# Substitutions in a minibinder against bacterial S-adenosylmethionine decarboxylase proenzyme

The target was bacterial S-adenosylmethionine decarboxylase proenzyme.

Target sequence: MRSLGHQIVADFYHCDGSTLSDVDFVTDAMLEAARRANCTIVTQTFHHFSPYGVSGAVIVAESHLAIHTWPEYGYAAVDVFTCGDIIQPEDALNYLKEAFGAGQVSTMEMKRGQVDMMGVPAHELRVKPALCA

Starting binder sequence: SGRERDVAAKAILIRIMHDDARMYLAALVERYGRDPAILDEFERSRNELFDNLERQIAGLGSPDLRQLLRDLRRDAQERLAAVRAS

Structure prediction before any mutation:
Amino acid sequence: MRSLGHQIVADFYHCDGSTLSDVDFVTDAMLEAARRANCTIVTQTFHHFSPYGVSGAVIVAESHLAIHTWPEYGYAAVDVFTCGDIIQPEDALNYLKEAFGAGQVSTMEMKRGQVDMMGVPAHELRVKPALCA
Amino acid sequence: SGRERDVAAKAILIRIMHDDARMYLAALVERYGRDPAILDEFERSRNELFDNLERQIAGLGSPDLRQLLRDLRRDAQERLAAVRAS
């Protein structure tokens, strides 16, 4: 399915709660996940929202990976939003599953600007480089 | 340019972190109500986030980033005040 961009939402269940509350561990895991997805990291911030979890994001050009953790539930929510800059998003998510010790991962992908749904024949559609940097 | 890319990336990051703070406040209220001890701890943590973001952009020399951060910090303060008052 051709699209102008997409978002992947991944829910990680039954994670190791001690890793999810550790902002340094979560930061390192997210940076490594981005590298495994062949992303070039532009900037990042991760923050421990007292009294509980960690939230943060890694910016890769005009795409990003974001995380929110709920250590008390062993749960992490990871978002991957891309205009095609993230080449191997499954590699990032597979790494995070191992890093957090998740027992189950559920994913949903939302394609944005689906070409077939816009009613434009594919041969008339031009994909602009500026859409994805 | 590399500076323009860094400014654009920080703008995205600041908006994401502000949305995260707003979402986390809503989740805390849903789970714990308006417990003053919980809200005070959230406020301290949220202020640390914004202080850190301000340090991160200080060297970029972007009035637009400074204005964005000021606006979002004010919004976050107003949202917490509304929660306390409700």

All structures and binding effects reported here were predicted by computation, and none was measured experimentally.

## 1. Asparagine 52 to threonine

Changing asparagine 52 to threonine in the binder's second helix was predicted to be harmless but brought no gain. Asn52 only grazed Thr45 on a target strand, and the shorter threonine made no lasting contact with the target, so there was probably little to lose. The starting design remained the running best.

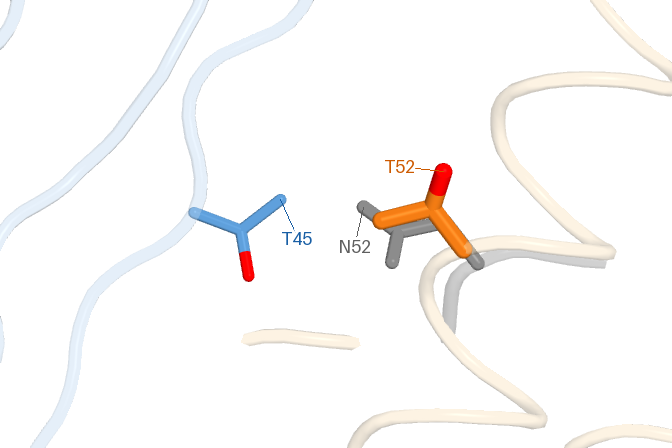
Asparagine 52 to threonine beside target Thr45, with the old side chain in gray, the new one in orange and the target in blue. Only one of the repeated predictions is pictured each time, with dashes for its possible hydrogen bonds; the text counts only contacts that most of the models share.

## 2. Serine 45 to glutamine

The substitution of serine 45 to glutamine, also in the second helix, scored below the running best and was dropped. Ser45 had hydrogen-bonded to target His47 and to the backbone of target His48 and Ser50. Glutamine kept the bond from its own backbone to His47 and the bond to Ser50, and it lay against target Phe49 and Ser50. However, the side-chain bonds to His47 and His48 disappeared, and binder Glu41 lost hold of Ser50. A short hydroxyl side chain appeared to suit this junction of strand and loop better than a long amide.

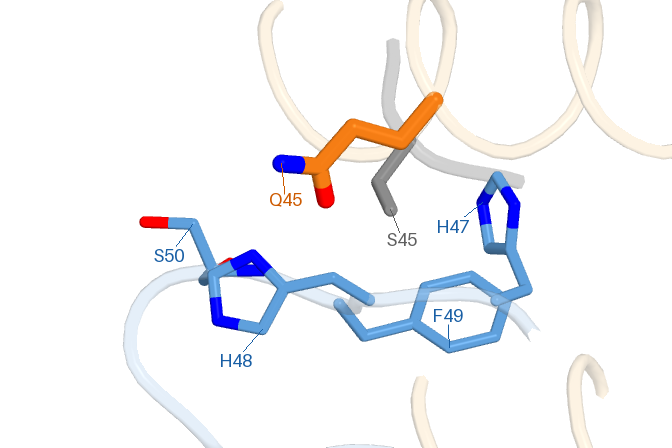
Serine 45 to glutamine, with target His47, His48, Phe49 and Ser50.

## 3. Leucine 13 to isoleucine

For leucine 13 to isoleucine, in the binder's first helix, the predicted effect was neutral. Both isomers rested on Gln44, Thr45, Ala57 and Ile59 of the target's strands, suggesting that this patch accepted either branching pattern. Binder Tyr24 also gained a hydrogen bond to target Ser55, without evident benefit. Leucine was retained.

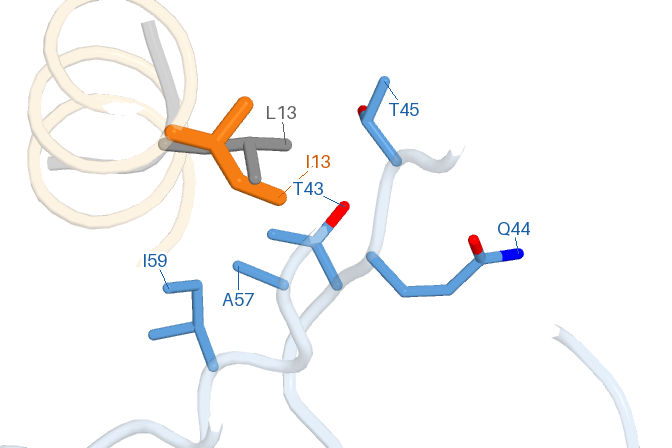
Leucine 13 to isoleucine, with target Gln44, Thr45, Ala57 and Ile59.

## 4. Tyrosine 24 to phenylalanine

The variant changing tyrosine 24 to phenylalanine in the first helix scored level with the running best and was not adopted. Tyr24 had contacted target loop residues Phe49 and Tyr52 and hydrogen-bonded to their backbone. Lacking the hydroxyl, phenylalanine lost those bonds and settled against target Phe49, Gly53, Val54 and Ser55, while binder Phe42 also reached Phe49. The new packing may have offset the lost polar interactions.

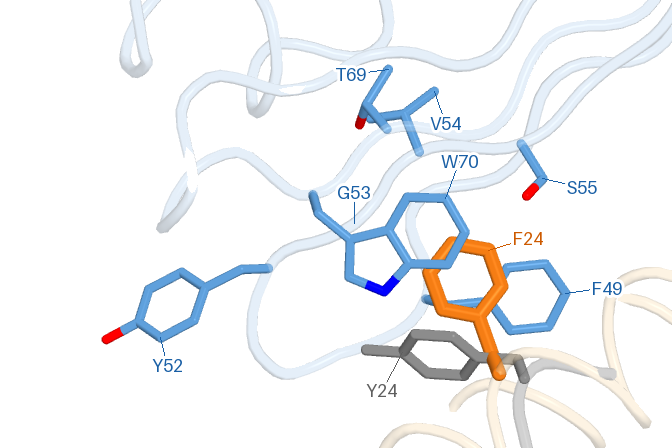
Tyrosine 24 to phenylalanine, with target Phe49, Tyr52, Gly53, Val54 and Ser55.

## 5. Leucine 53 to phenylalanine

In the second helix, leucine 53 to phenylalanine was computed to be unfavorable, and leucine stayed. Leu53 had only brushed target Thr45, whereas the aromatic ring made firmer contact with it. Elsewhere, binder Met17 gained contact with target Ser55, and binder Lys10 lost its packing against target Thr43. These mixed changes did not clearly explain the decline.

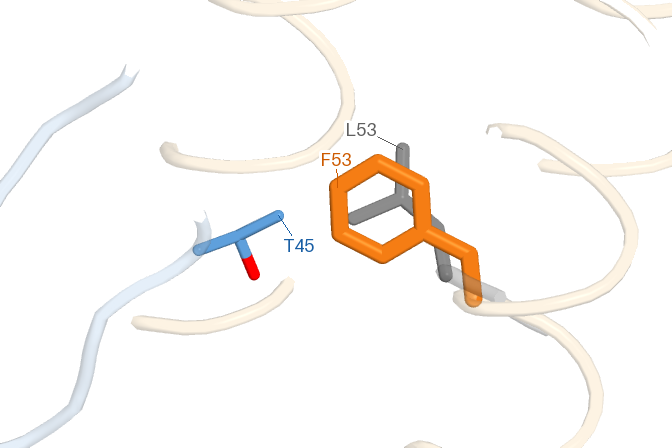
Leucine 53 to phenylalanine beside target Thr45.

## 6. Alanine 9 to phenylalanine

Converting alanine 9 to phenylalanine in the first helix was predicted to be severely harmful. The alanine methyl group had fitted against Val42 and Ile59 on the target's strands. With phenylalanine, the binder could not be placed reliably, so no new contacts could be assigned. The likeliest reading was that the helix lay too close to the target here to admit a ring. The variant was discarded.

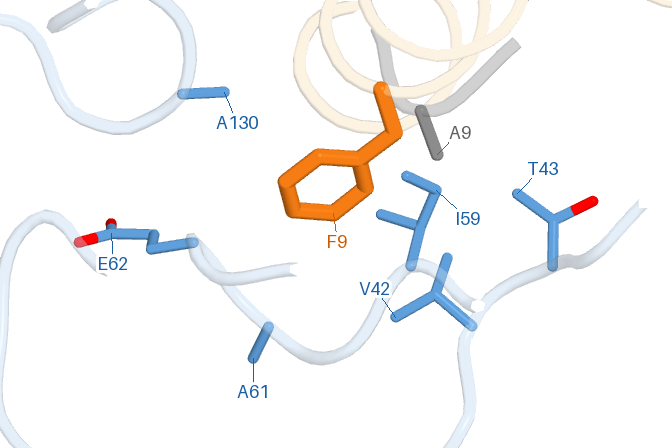
Alanine 9 to phenylalanine, with target residues including Val42, Thr43 and Ile59.

## 7. Tyrosine 24 to arginine

The variant changing tyrosine 24 to arginine scored above the starting design and became the running best. Like tyrosine, arginine contacted target Phe49 and hydrogen-bonded to the backbone of target Tyr52. It gave up the bond to the Phe49 backbone but touched target Gly53 and added bonds to target Ser55 and the backbone of Val54 and Thr69. Binder Phe42 gained contact with Phe49, while binder Arg31 and Glu41 lost hydrogen bonds to target Tyr73 and Ser50, respectively.

The Phe42 contact had also appeared with the neutral phenylalanine substitution at position 24. The gain therefore more plausibly came from the guanidinium group, which can donate hydrogen bonds in several directions from the end of a flexible chain.

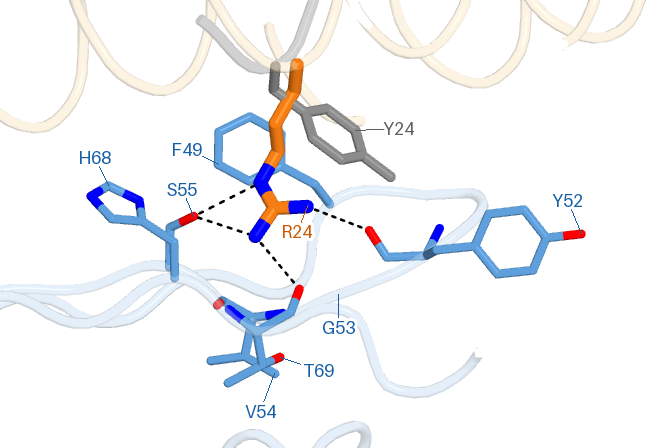
Tyrosine 24 to arginine, with target Phe49, Tyr52, Gly53, Val54, Ser55 and Thr69.

## 8. Lysine 10 to tyrosine

With Arg24 in place, lysine 10 to tyrosine in the first helix was computed to be neutral. Each side chain lay against target Thr43 and hydrogen-bonded to it, so the positive charge seemed dispensable. An added contact between binder Leu53 and target Thr45 made no evident difference, and lysine was kept.

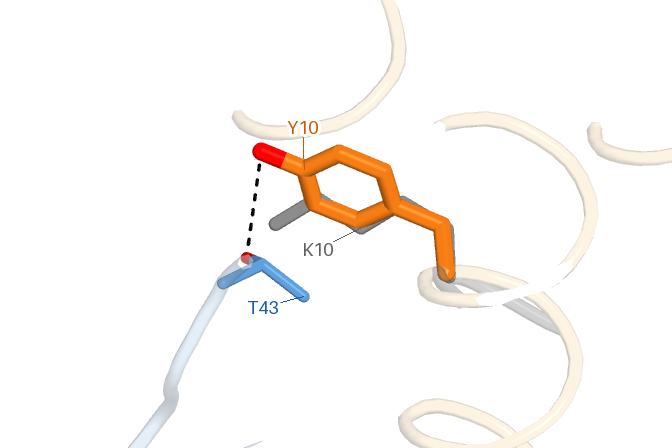
Lysine 10 to tyrosine beside target Thr43.

## 9. Methionine 17 to tyrosine

The predicted effect of methionine 17 to tyrosine, midway along the first helix, was strongly negative. In the running best, Met17 lay on target strand residues Ser55 and Gly56. Tyrosine kept these contacts, added target Thr45 and hydrogen-bonded to the backbone of Thr45 and Ser55, while binder Leu13 lost contact with target Gln44. The contacts alone did not account for so large a penalty, although a rigid ring may have fitted poorly where flexible methionine could adapt. The substitution was rejected.

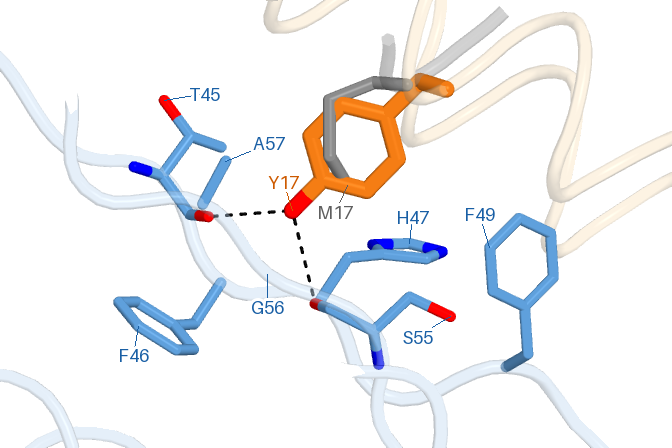
Methionine 17 to tyrosine, with target residues including Thr45, Ser55 and Gly56.

## 10. Leucine 13 to methionine

Changing leucine 13 to methionine was predicted to be harmless, and the running best stood. Methionine preserved leucine's contacts with target Gln44, Thr45 and Ile59 but not Ala57, and binder Met17 picked up target Thr45. As with isoleucine, a different hydrophobic shape appeared to cover this patch adequately.

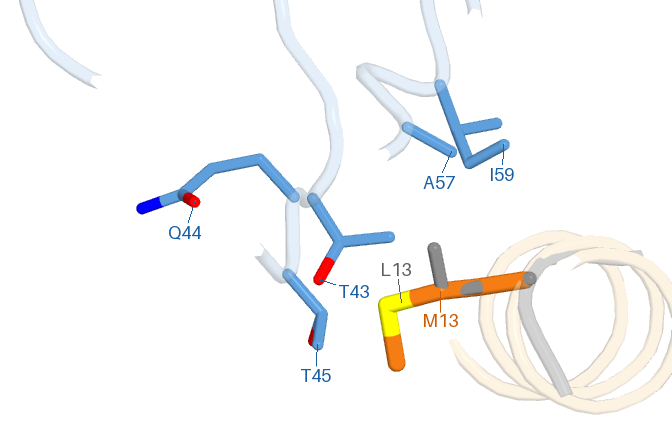
Leucine 13 to methionine, with target Gln44, Thr45, Ala57 and Ile59.

## 11. Arginine 31 to leucine

Late in the first helix, arginine 31 to leucine scored about the same as the running best. Arg31 had formed a salt bridge with Glu72 in a target loop, whereas leucine leaned on neighboring target Tyr73. Either the charge pair contributed little or the nonpolar contact compensated for it. Arginine was retained.

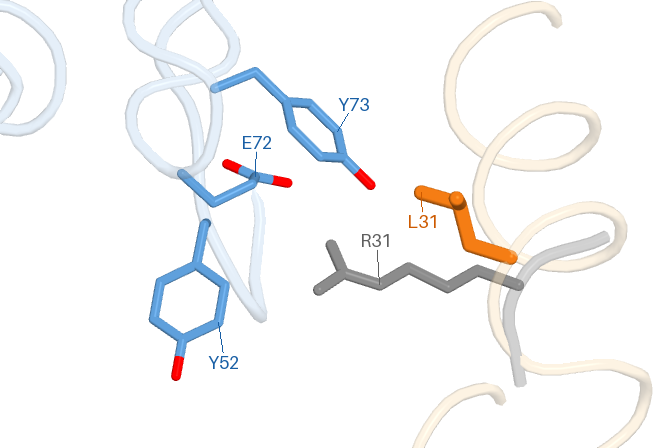
Arginine 31 to leucine, with target Tyr52, Glu72 and Tyr73.

## 12. Aspartate 6 to methionine

Early in the first helix, aspartate 6 to methionine was predicted to be helpful. Asp6 had scarcely reached target Val42, while methionine lay against both Val42 and Thr43. A longer, uncharged side chain probably suited the methyl groups of these strand residues better than a carboxylate, which is costly to remove from water. Met6 joined Arg24 in the running best.

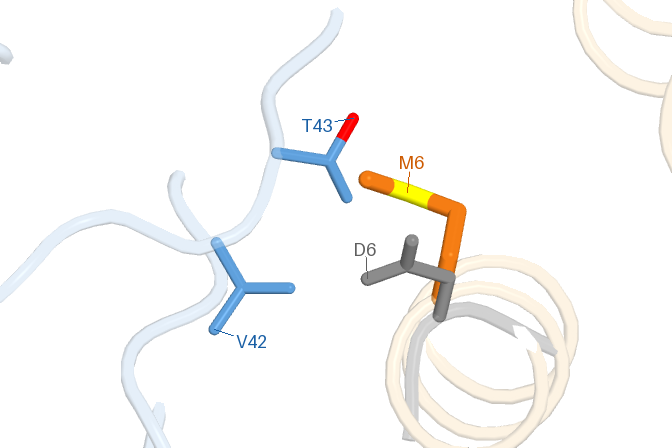
Aspartate 6 to methionine, with target Val42 and Thr43.

## 13. Glutamate 41 to alanine

Shortening glutamate 41 to alanine in the second helix had no appreciable predicted effect. Glu41 had rested against target loop residues Ser50 and Pro51, and alanine kept only a marginal contact with Ser50. This packing therefore seemed to add little to predicted binding. The running best was unchanged.

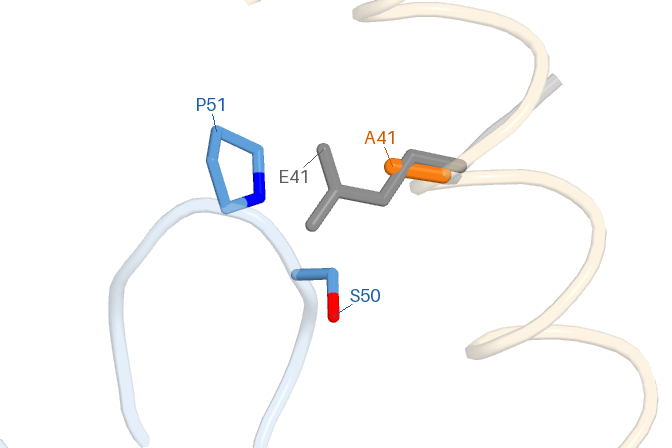
Glutamate 41 to alanine, with target Ser50 and Pro51.

## 14. Aspartate 20 to threonine

The substitution of aspartate 20 to threonine in the first helix was computed to be neutral and was not carried forward. Asp20 had pressed against target strand residues Ser55 and His68 and hydrogen-bonded to both. Threonine contacted target Phe49 and His68 without those bonds. Binder Leu13 gained target Ala57, while binder Met17 and Phe42 lost target Ser55 and Phe49, respectively. The aspartate's hydrogen bonds apparently offered no net advantage.

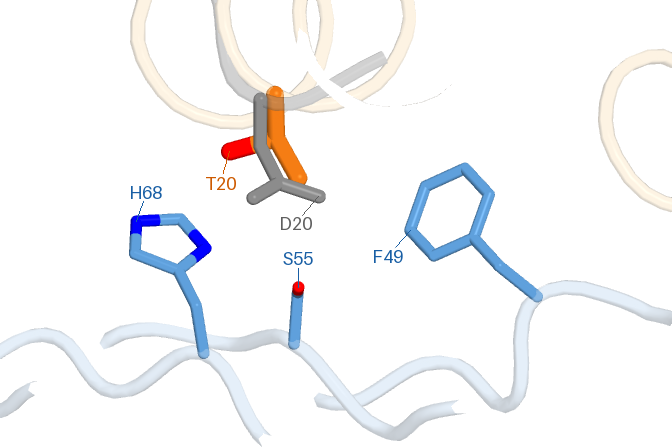
Aspartate 20 to threonine, with target Phe49, Ser55 and His68.

## 15. Tyrosine 32 to glutamate

Changing tyrosine 32 to glutamate in the first helix scored on a par with the running best. Packing of the ring against target Tyr52 gave way to a hydrogen bond with the same residue, and binder Arg31 lost its salt bridge to target Glu72. This part of the interface seemed to tolerate quite different chemistry. Tyrosine stayed in place.

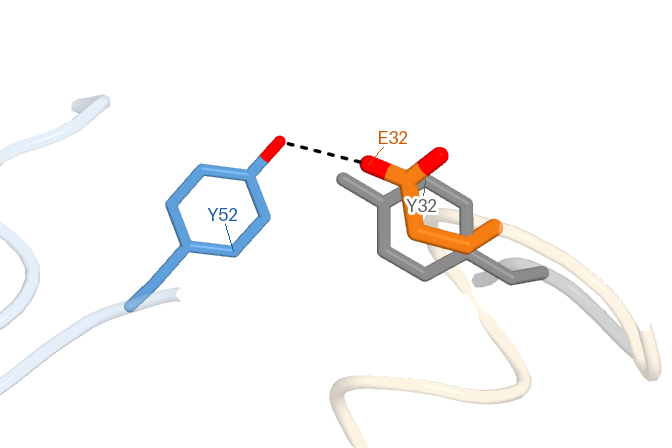
Tyrosine 32 to glutamate beside target Tyr52.

## 16. Aspartate 20 to glycine

The substitution of aspartate 20 to glycine was computed to be highly favorable. Glycine gave up the hydrogen bonds to target Ser55 and His68 and only skimmed those residues and Phe49. New contacts formed along the same helix, where binder Ile12 met target His64, binder Ile16 met target Ala66 and binder Met17 met target His47. Binder Ala9 lost target Val42, and binder Arg24 lost its contact with target Gly53 and its bond to the Val54 backbone.

Glycine usually destabilizes a helix, but removing the side chain may have let this one settle more closely onto the target's strands. Threonine had removed the charge without benefit, which pointed to size as the likelier constraint. Gly20 was carried forward with Met6 and Arg24.

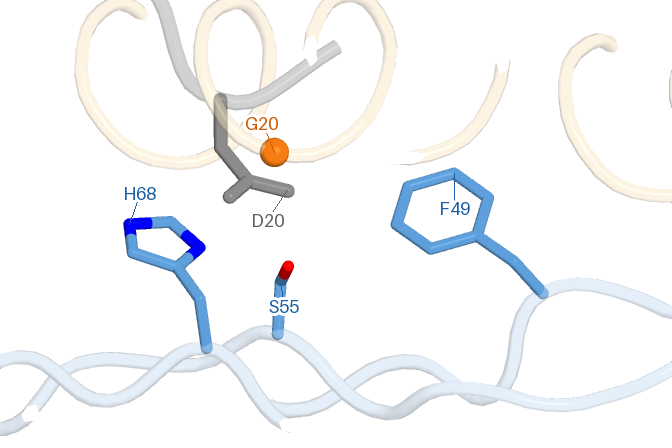
Aspartate 20 to glycine, with target Phe49, Ser55 and His68.

## 17. Leucine 49 to phenylalanine

For leucine 49 to phenylalanine in the binder's second helix, the predicted effect was negative. Both side chains contacted the target's His47 and Phe49. Binder Ile38 gained contact with target Pro51, while binder Arg31 lost a hydrogen bond to target Tyr52. The larger ring may have shifted the binder against this loop, though the contacts left the cause uncertain. Leucine was kept.

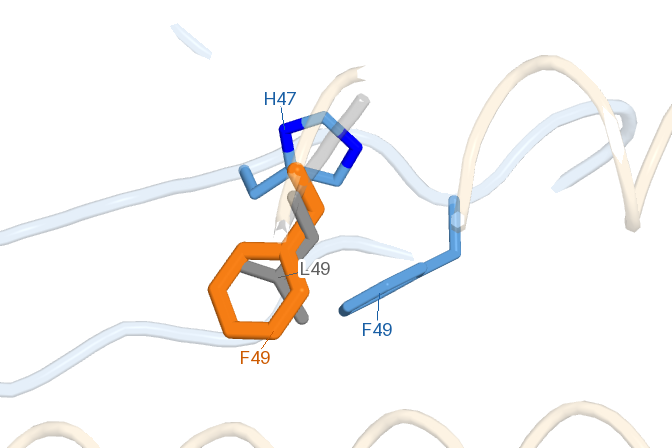
Binder leucine 49 to phenylalanine, with the target's His47 and Phe49.

## 18. Tyrosine 32 to phenylalanine

Converting tyrosine 32 to phenylalanine was predicted to be harmless, with no advantage. In the running best, Tyr32 both lay against target Tyr52 and hydrogen-bonded to it, and phenylalanine kept only the packing. Together with the glutamate variant, this suggested that no particular kind of contact was required here. The substitution was not adopted.

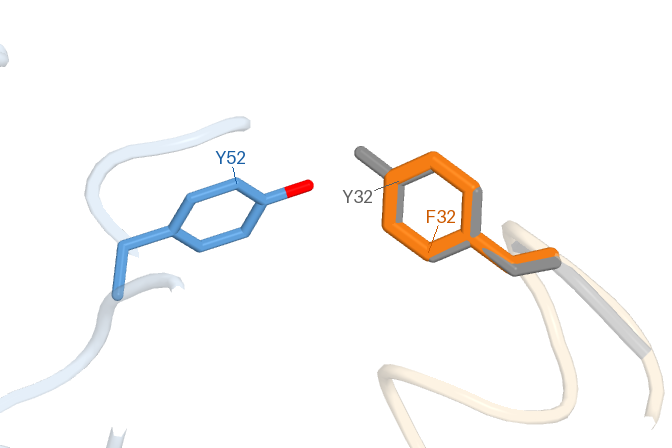
Tyrosine 32 to phenylalanine beside target Tyr52.

## 19. Leucine 13 to valine

The variant changing leucine 13 to valine scored roughly level with the running best, which kept its leucine. Leu13 had spanned target Thr43, Gln44, Thr45, Ala57 and Ile59, whereas the smaller valine reached only Thr45 and Ile59. Every side chain tried at this position retained contact with Thr45 and Ile59, which may have been sufficient.

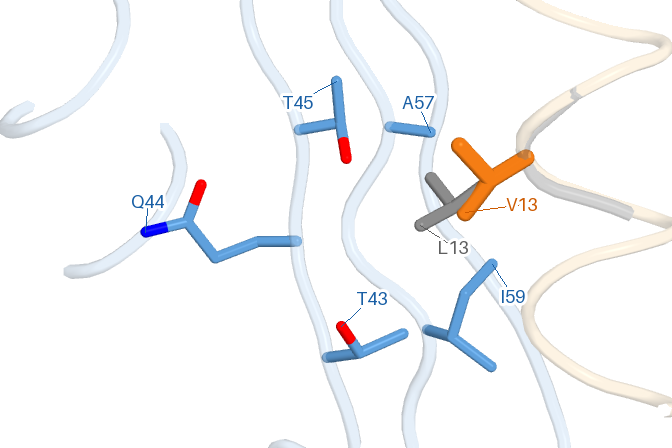
Leucine 13 to valine, with target Thr43, Gln44, Thr45, Ala57 and Ile59.

## Final design and target preferences

The best design overall combined aspartate 6 to methionine, aspartate 20 to glycine and tyrosine 24 to arginine. It scored far above the starting design, and its interface was predicted with confidence.

Final binder sequence: SGRERMVAAKAILIRIMHDGARMRLAALVERYGRDPAILDEFERSRNELFDNLERQIAGLGSPDLRQLLRDLRRDAQERLAAVRAS

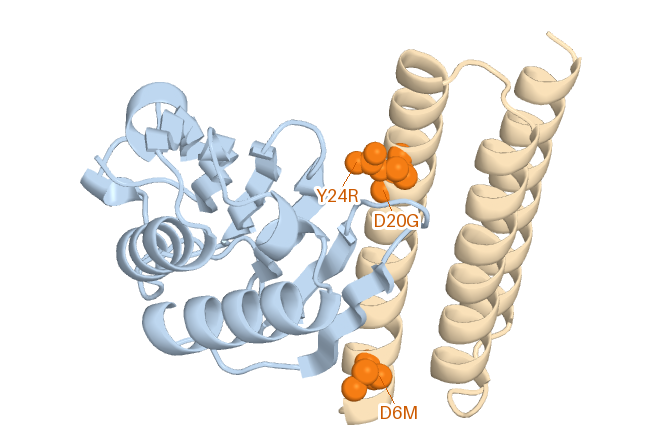
The final complex, with the target in pale blue, the binder in pale orange and the side chains that differ from the start as orange spheres.

The predictions favored a first helix with a largely nonpolar face toward the target's strands. That face placed Met6 on target Val42 and Thr43, a small Ala9 on target Ile59, Ile12 and Ile16 around target His64, and a flexible Met17 across target Thr45 to His47, Ser55 and Gly56. Binder position 13 accepted leucine, isoleucine, methionine or valine. Glycine was strongly preferred at position 20, facing target Ser55 and His68. Position 24 favored arginine, a long hydrogen-bond donor, which in the final model reached the backbone of target Tyr52 and Thr69 and formed a salt bridge with target Glu72.

On the second helix, the predictions favored a small, polar Ser45 hydrogen-bonding to target His47, His48 and Ser50, and an aliphatic Leu49 against target His47 and Phe49. Binder positions 10, 31, 32, 41 and 52 tolerated the alternatives tried. The main thing to avoid was added bulk along the contact face: aromatic rings at binder positions 9 and 17 were predicted to be very harmful, and phenylalanine at 49 or 53 and glutamine at 45 were also unfavorable, even where they created new contacts.